The starting design is a nanobody that sits against a helical face of the flagellar protein FliS from Caulobacteraceae, touching it with all three CDR loops. All structures and effects on binding described here are computed, not measured, and may be mistaken.

Target sequence: MTNTAYGRASMAYRASGLLIHEPASVALALHQKLYAAVTSASLAGEQNRLDEMSSHVQTASSILTAMRMHMNFELAGPDGRQLERFYHRLQRRIVNAAMLRDGSPEWSEITGQIRGVMLGLSKATSRQH

Starting nanobody: QVQLQESGGGLVQAGGSLRLSCTASGRTFSVNNMGWFRQAPGKEREFVATVNLAVGITDYADSVKGRFTISRDNAKNTVYLQMNSLKPEDTAVYYCAASRIFRTTDLSDFRYWGQGTQVTVSS

A model of the two together, with the target as the first chain:
């Protein structure tokens, strides 16, 4: 896509999306499920329901694994390795947050990062309609 | 709310260098992307550089690539713009901006703005 306005929108779409082969709507749906799982883990931890928190952490980890298996980070160009590293780090942060006595500050940062990706993907899916 | 404070502007000869700083305060955990826009007299505000705060992905306007470097210090909630090989056309008010969006260079996606710092590059 070569005209300047369309080219900028296409590049923002690819830069915000994790997939060149997948529509942004699929990526958005996966991140929505991830956000829900992490939010549920945070809430369970607040309520000291550690078995439920651990279950939600496992759900979040499963979603992250599925995202990595189904997303082609290498086709995102030079930024693909940084994006893959983001998800590796995110998974570790989720597990670490579950081990903290008060995980609330860490949970807030994790959910903020996931929401930031969702906002970018949501903009991309609105463009596609 | 997020508040942004720029510093480091000034007057410099063509070919010289300046380093701009922008410190964020307030609800900074909701900020995912920070960067710089500039506005020259009589012109529209334009994108200069952005950096993602989590992983450090950067974007630059074509007119500044190779001369400007954006970086971050998350411990200080600060981003820097190192401006080298400055040209008279770099003269502008430079604004720090922040977005909740993971990666964007679109002016309309930046919700938080500083008051601006003047950069003047003389011939």
């Amino acid at each position: 896509m070569t005209n300047t306005a369309y080219g900028r929108a296409s590049m923002a779409y690819r830069a915000s999306g994790l997939l060149i082969h997948e529509p942004a709507s699929v990526a958005l749906a996966l991140h929505q499920k991830l956000y829900a799982a992490v939010t549920s883990a945070s809430l369970a931890g607040e309520q000291n329901r550690l078995d439920e928190m651990s279950s939600h952490v496992q759900t979040a980890s499963s979603i992250l694994t599925a995202m990595r298996m189904h997303m082609n980070f290498e086709l995102a160009g030079p930024d693909g390795r940084q994006l893959e590293r983001f998800y590796h780090r995110l998974q570790r942060r989720i597990v670490n947050a579950a081990m903290l006595r008060d995980g609330s500050p860490e949970w807030s940062e994790i959910t903020g990062q996931i929401r930031g990706v969702m906002l970018g993907l949501s903009k991309a899916t609105s463009r596609q309609h | 709310q997020v508040q942004l404070q720029e510093s480091g502007g000034g007057l410099v000869q063509a070919g010289g260098s300046l380093r701009l700083s922008c410190t964020a305060s307030g609800r900074t955990f909701s900020v995912n992307n920070m960067g710089w826009f500039r506005q020259a007299p009589g012109k529209e505000r334009e994108f200069v550089a952005t950096v993602n705060l989590a992983v450090g992905i950067t974007d630059y306007a074509d007119s500044v690539k190779g001369r400007f470097t954006i970086s971050r210090d998350n411990a200080k909630n600060t981003v820097y713009l190192q401006m080298n090989s400055l040209k008279p056309e770099d003269t502008a008010v430079y604004y720090c901006a922040a977005s909740r969006i993971f990666r964007t260079t679109d002016l309309s996606d930046f919700r938080y703005w500083g008051q601006g710092t003047q950069v003047t590059v003389s011939s």

Numbering runs sequentially along each chain, not by an antibody scheme. In CDR1, F29 rests on target S108, and N32 hydrogen-bonds to the backbone of target G112. In CDR2, A54, V55 and I57 cover target D79, Q82, L83, F86 and R89. In CDR3, F102 lies against target L83, F86 and V117, and R100 is near target R115 and L119. Binder R103 forms a salt bridge with target D79, as binder D106 and D109 do with target K123.

The first variant combines V55I and F102I and is predicted to be very harmful. In the starting design both positions touch target F86, and their backbones hydrogen-bond to target Q82 and G116 respectively. The variant has no reliable placement on FliS. Losing the aromatic ring from a hydrophobic patch is a plausible cause, but the two effects cannot be separated.

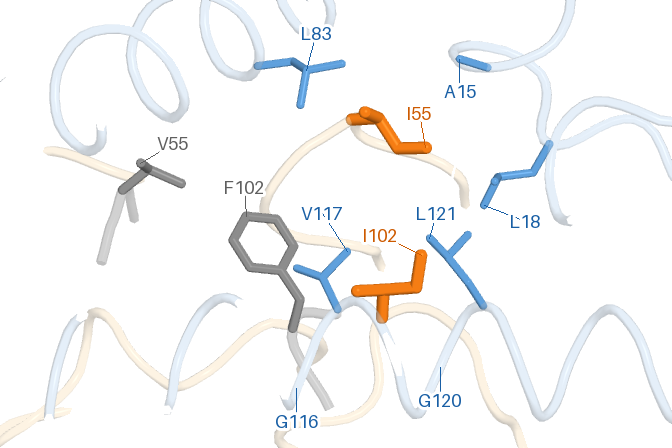
F102I and V55I near target L83, G116 and V117, with old side chains in gray, new ones in orange and target residues in blue. Only one of the repeated predictions is pictured each time, with dashes for its possible hydrogen bonds; the text goes by what most predictions agree on, which may be fewer bonds.

N32L with R100L is also predicted to do great harm. Leucine cannot make the side-chain hydrogen bond from binder N32 to target G112, though at binder position 100 it removes a positive charge beside target R115. No dependable complex emerges to show which change matters, and the starting design remains the current lead.

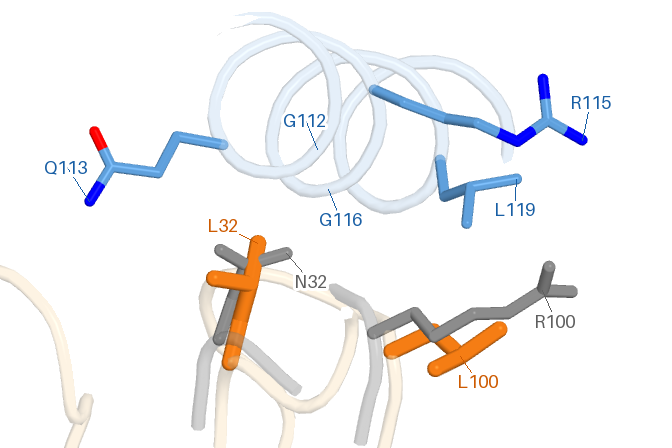
N32L and R100L, with target G112, R115 and L119.

G56A is predicted to be harmless. Glycine and alanine alike only graze target Q82, which suggests that the added methyl has little to do. Elsewhere, binder F29 gains contact with target E109, while binder V55 loses its hydrogen bond to target Q82. The replacement is not kept.

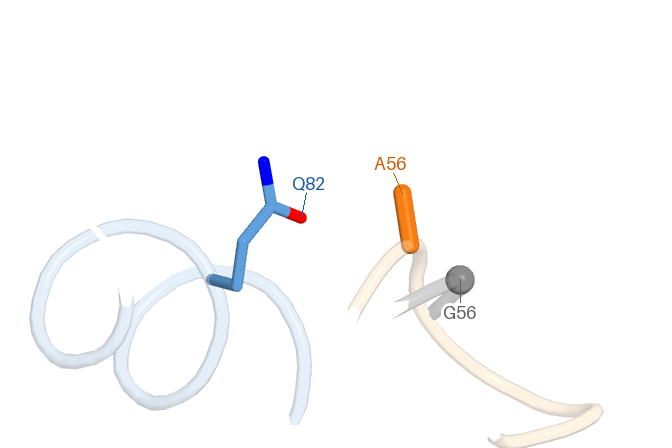
G56A beside target Q82.

Together, A54P and I57L are predicted to be helpful. Proline keeps alanine's contact with target F86 and also reaches Q113, while leucine stays against target D79 and Q82. The backbone hydrogen bond to target R89 and the contact with target L83 drop out here, although both reappear in later models. Proline may stiffen CDR2 while covering more surface, but neither replacement is tested alone. Both enter the current lead.

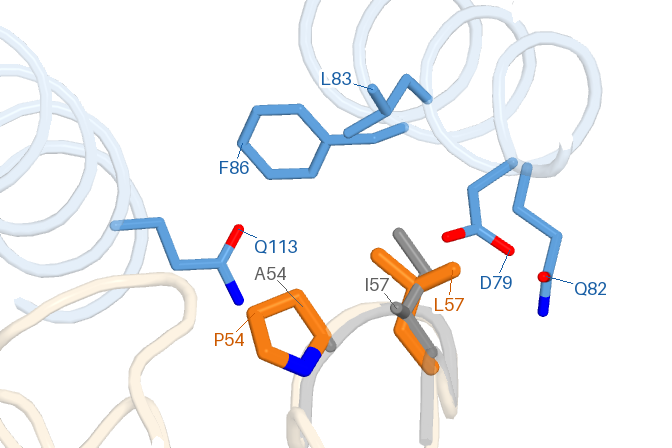
A54P and I57L, with target D79, Q82, L83, F86 and Q113.

A variant carrying N32Q and L57Q is predicted to be severely harmful and is dropped. It cannot be placed on the target with any certainty. The longer amide at binder position 32 may miss the backbone of target G112, and glutamine may fit less well than leucine against target D79 and Q82. Either or both could be responsible.

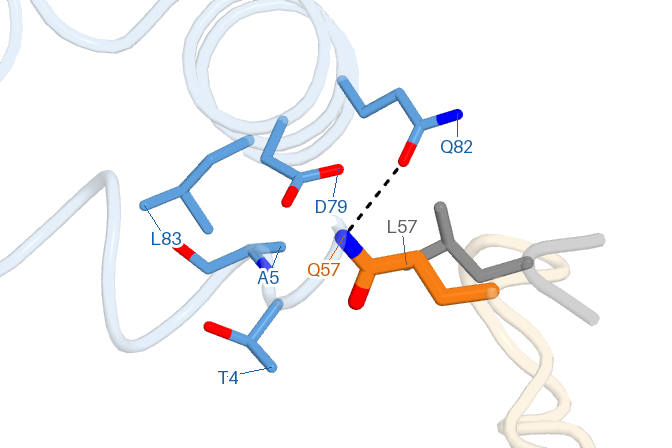
L57Q, with target D79, Q82 and L83.

On its own, P54H is predicted to be very harmful. Proline sits against target F86 and Q113, whereas histidine leaves the nanobody without a convincing position. The larger, more polar ring probably fits this spot poorly, so the current lead keeps proline.

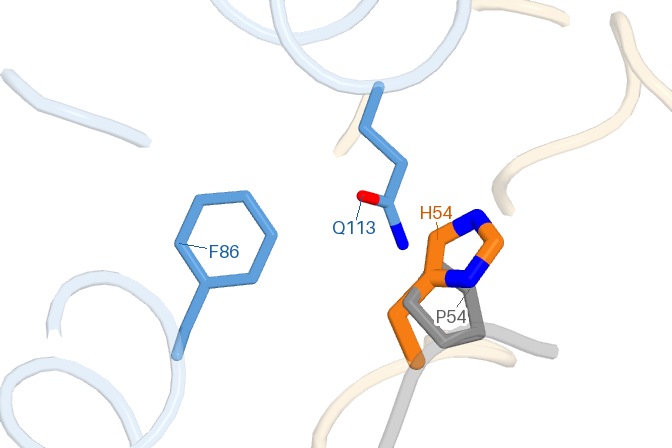
P54H next to target F86 and Q113.

N32Y is predicted to be harmful and is not adopted. The hydrogen bond to the backbone of target G112 disappears, and tyrosine finds no lasting partner. The nanobody shifts: its S30 hydrogen-bonds to target E109 and Q113, its V31 meets target G112, and its F29 leaves target S108. These new contacts apparently do not make up for the fit of the short asparagine.

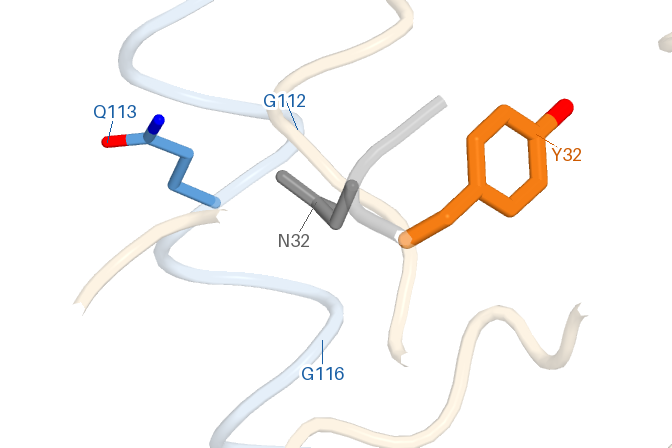
N32Y, with target G112, Q113 and G116.

The replacement F29S is predicted to be helpful and joins the current lead. Serine touches target S108 and E109, just as phenylalanine does before the change, so the contacts alone do not explain the gain. A small hydroxyl side chain may simply suit this polar patch better than a large hydrophobic ring.

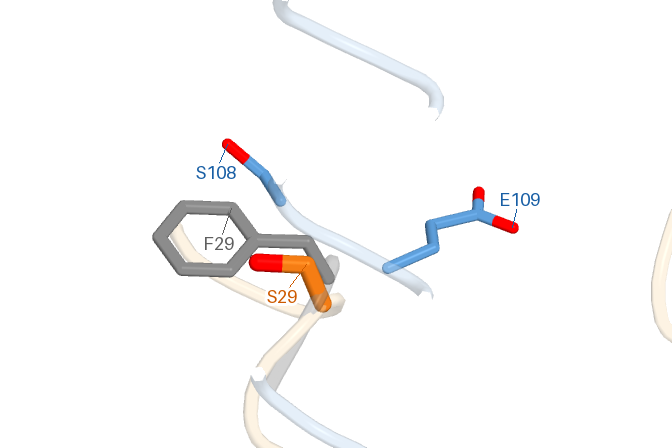
F29S beside target S108 and E109.

Pairing P54M with F102V is predicted to be highly harmful. In the current lead, both positions lean on target F86, and binder F102 also covers target L83 and V117. The variant docks differently, with methionine on target Q58 and S61 and valine on target S54 and V57. This suggests that the original site depends on one or both of the old side chains, and both are retained.

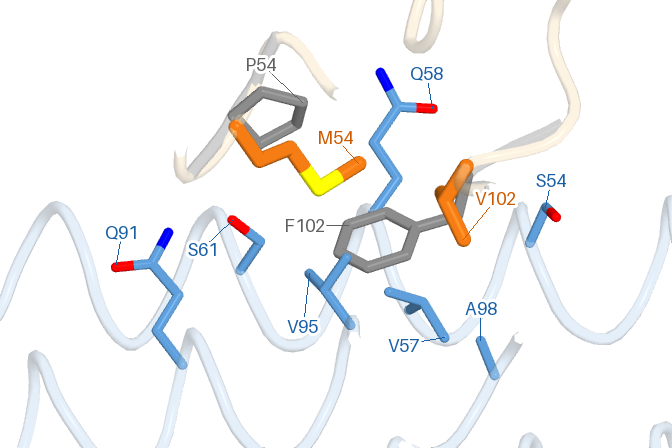
P54M and F102V, with the old binder laid onto the new pose near target S54, V57, Q58 and S61.

R100E is predicted to be helpful. Arginine touches target L119 but holds its positive charge close to target R115. Glutamate gives up the L119 contact and forms a salt bridge with R115, and binder F102 also settles against target G116. Turning repulsion into attraction is the likely reason for the gain, and the replacement is carried forward.

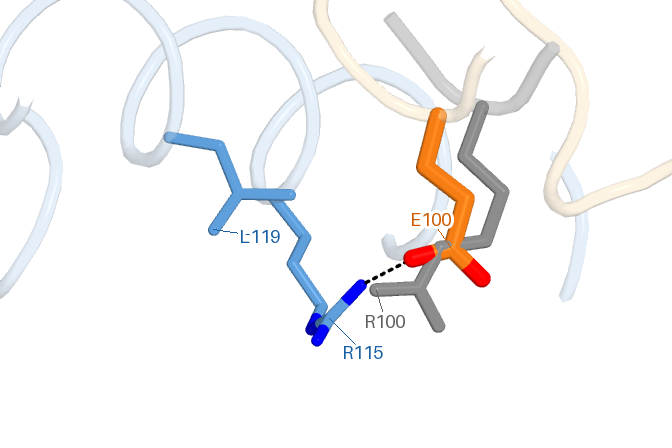
R100E, with target R115 and L119.

Made together, V55P and T105K are predicted to be very harmful, and neither is kept. No trustworthy docking is found. In the current lead, binder V55 touches target Q82 and F86 and hydrogen-bonds to Q82 through its backbone, while binder T105 has no consistent partner. Proline lacks a backbone NH and restricts loop shape, so it may disrupt that bond, although lysine could also contribute.

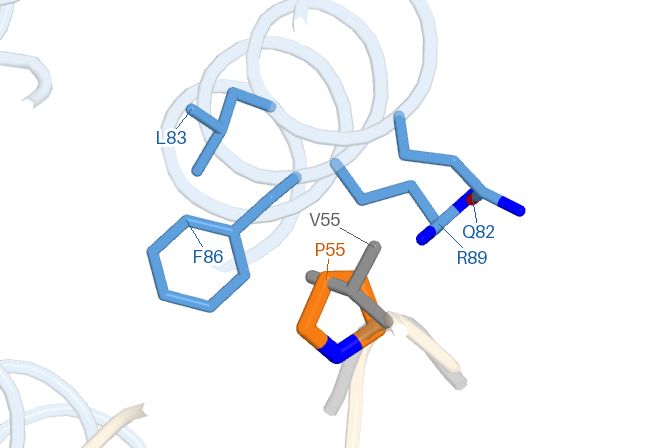
V55P, with target Q82, L83, F86 and R89.

V55T is predicted to be harmless. Threonine preserves the backbone hydrogen bond to target Q82 and the contact with target F86, though it no longer nestles against Q82. Its branched, valine-like shape probably explains the tolerance. With nothing gained, valine stays.

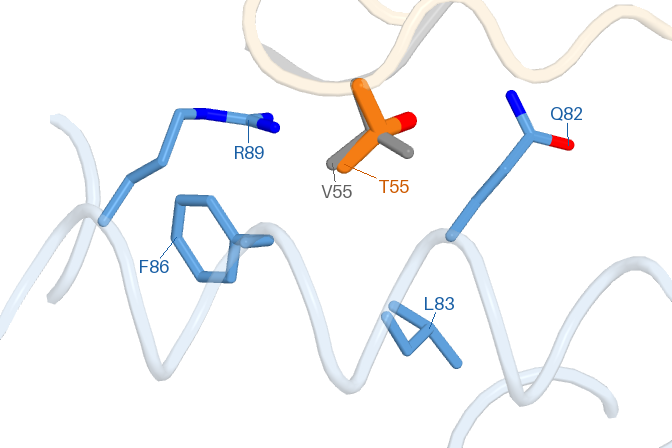
V55T, with target Q82, L83, F86 and R89.

For I101V, the predicted effect is likewise neutral. Both side chains touch target L119, so the extra carbon of isoleucine seems to add little. The current lead is unchanged.

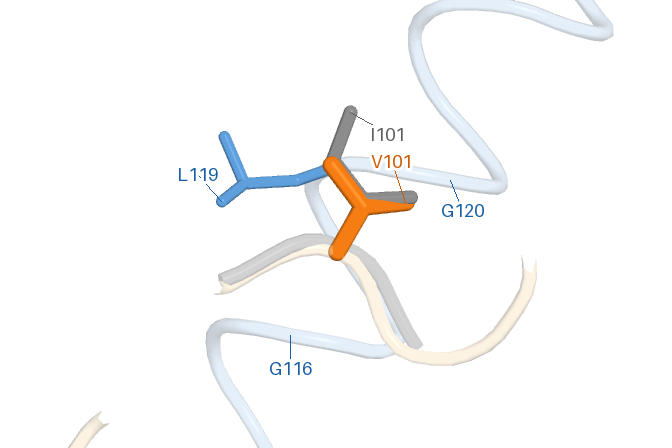
I101V near target G116, L119 and G120.

G56E combined with T105L is predicted to be strongly harmful and is set aside. Binder position 56 still only brushes target Q82, and position 105 still has no stable contact. Binder F102 loses its close fit against target G116, but the contacts do not account for so large a drop. Glutamate might strain the CDR2 turn or be repelled by target D79, though its effect is not isolated.

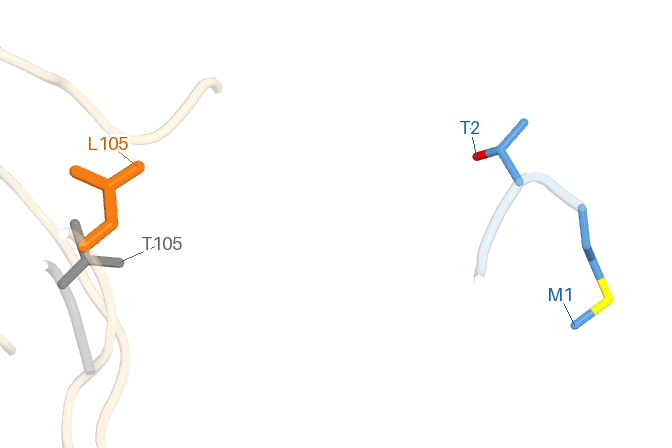
T105L, with target M1 and T2.

D106Y is predicted to be harmless. The salt bridge to target K123 is lost, and tyrosine lies against target R127 instead. Binder I101 gains contact with target K123, and binder D109 gains a salt bridge with target R127. The gains and the loss appear to cancel, and aspartate is retained.

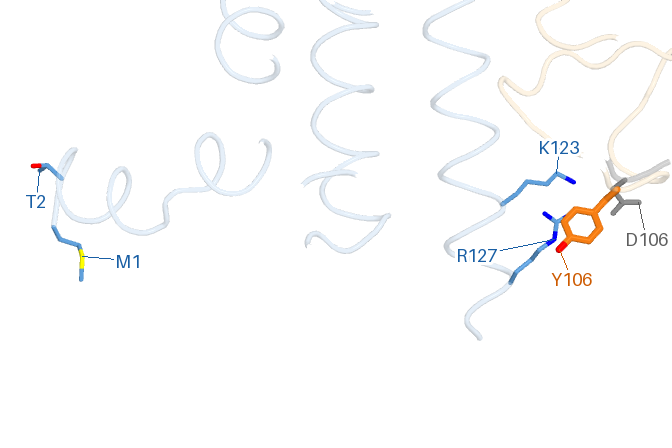
D106Y, with target K123 and R127.

The best design overall carries F29S, A54P, I57L and R100E. It is predicted to be far better than the starting nanobody, with moderate confidence in the modelled interface.

Final nanobody: QVQLQESGGGLVQAGGSLRLSCTASGRTSSVNNMGWFRQAPGKEREFVATVNLPVGLTDYADSVKGRFTISRDNAKNTVYLQMNSLKPEDTAVYYCAASEIFRTTDLSDFRYWGQGTQVTVSS

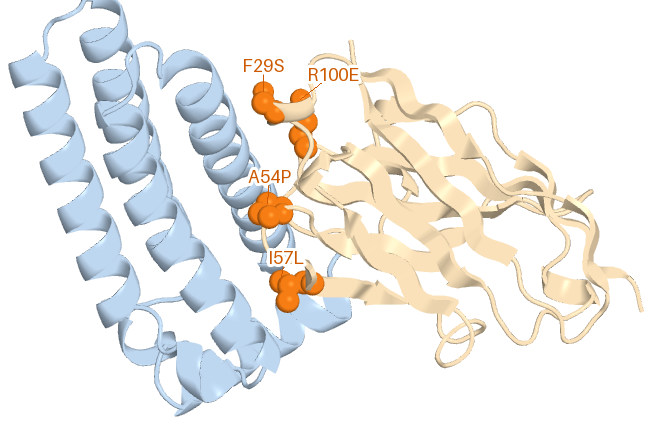
The whole final complex, with FliS in pale blue, the nanobody in pale orange and the side chains changed by F29S, A54P, I57L and R100E as orange spheres.

On this face of FliS, the predictions favor a hydrophobic center with well-matched polar edges. Binder F102 covers target L83, F86, G116 and V117, and the aromatic ring looks worth keeping, although it is only ever replaced alongside another residue. Next to it, CDR2 does best with proline at 54 and leucine at 57 as a pair, and with a small branched residue, valine or threonine, at 55 whose backbone can bond to target Q82.

Around that center, the predictions favor serine over phenylalanine at binder position 29, asparagine at 32 for the backbone of target G112, and glutamate at 100 opposite target R115. Isoleucine or valine at binder 101 covers target L119. Aspartates at binder 106 and 109 pair with target K123, although 106 also accepts tyrosine.

They disfavor histidine at binder position 54, tyrosine at 32 and a positive charge facing target R115. Other changes call for caution on weaker evidence, since they fare badly only in paired replacements: smaller aliphatic residues at binder 102, leucine or glutamine at 32, methionine at 54, proline or isoleucine at 55, glutamate at 56, glutamine at 57, leucine at 100, and lysine or leucine at 105.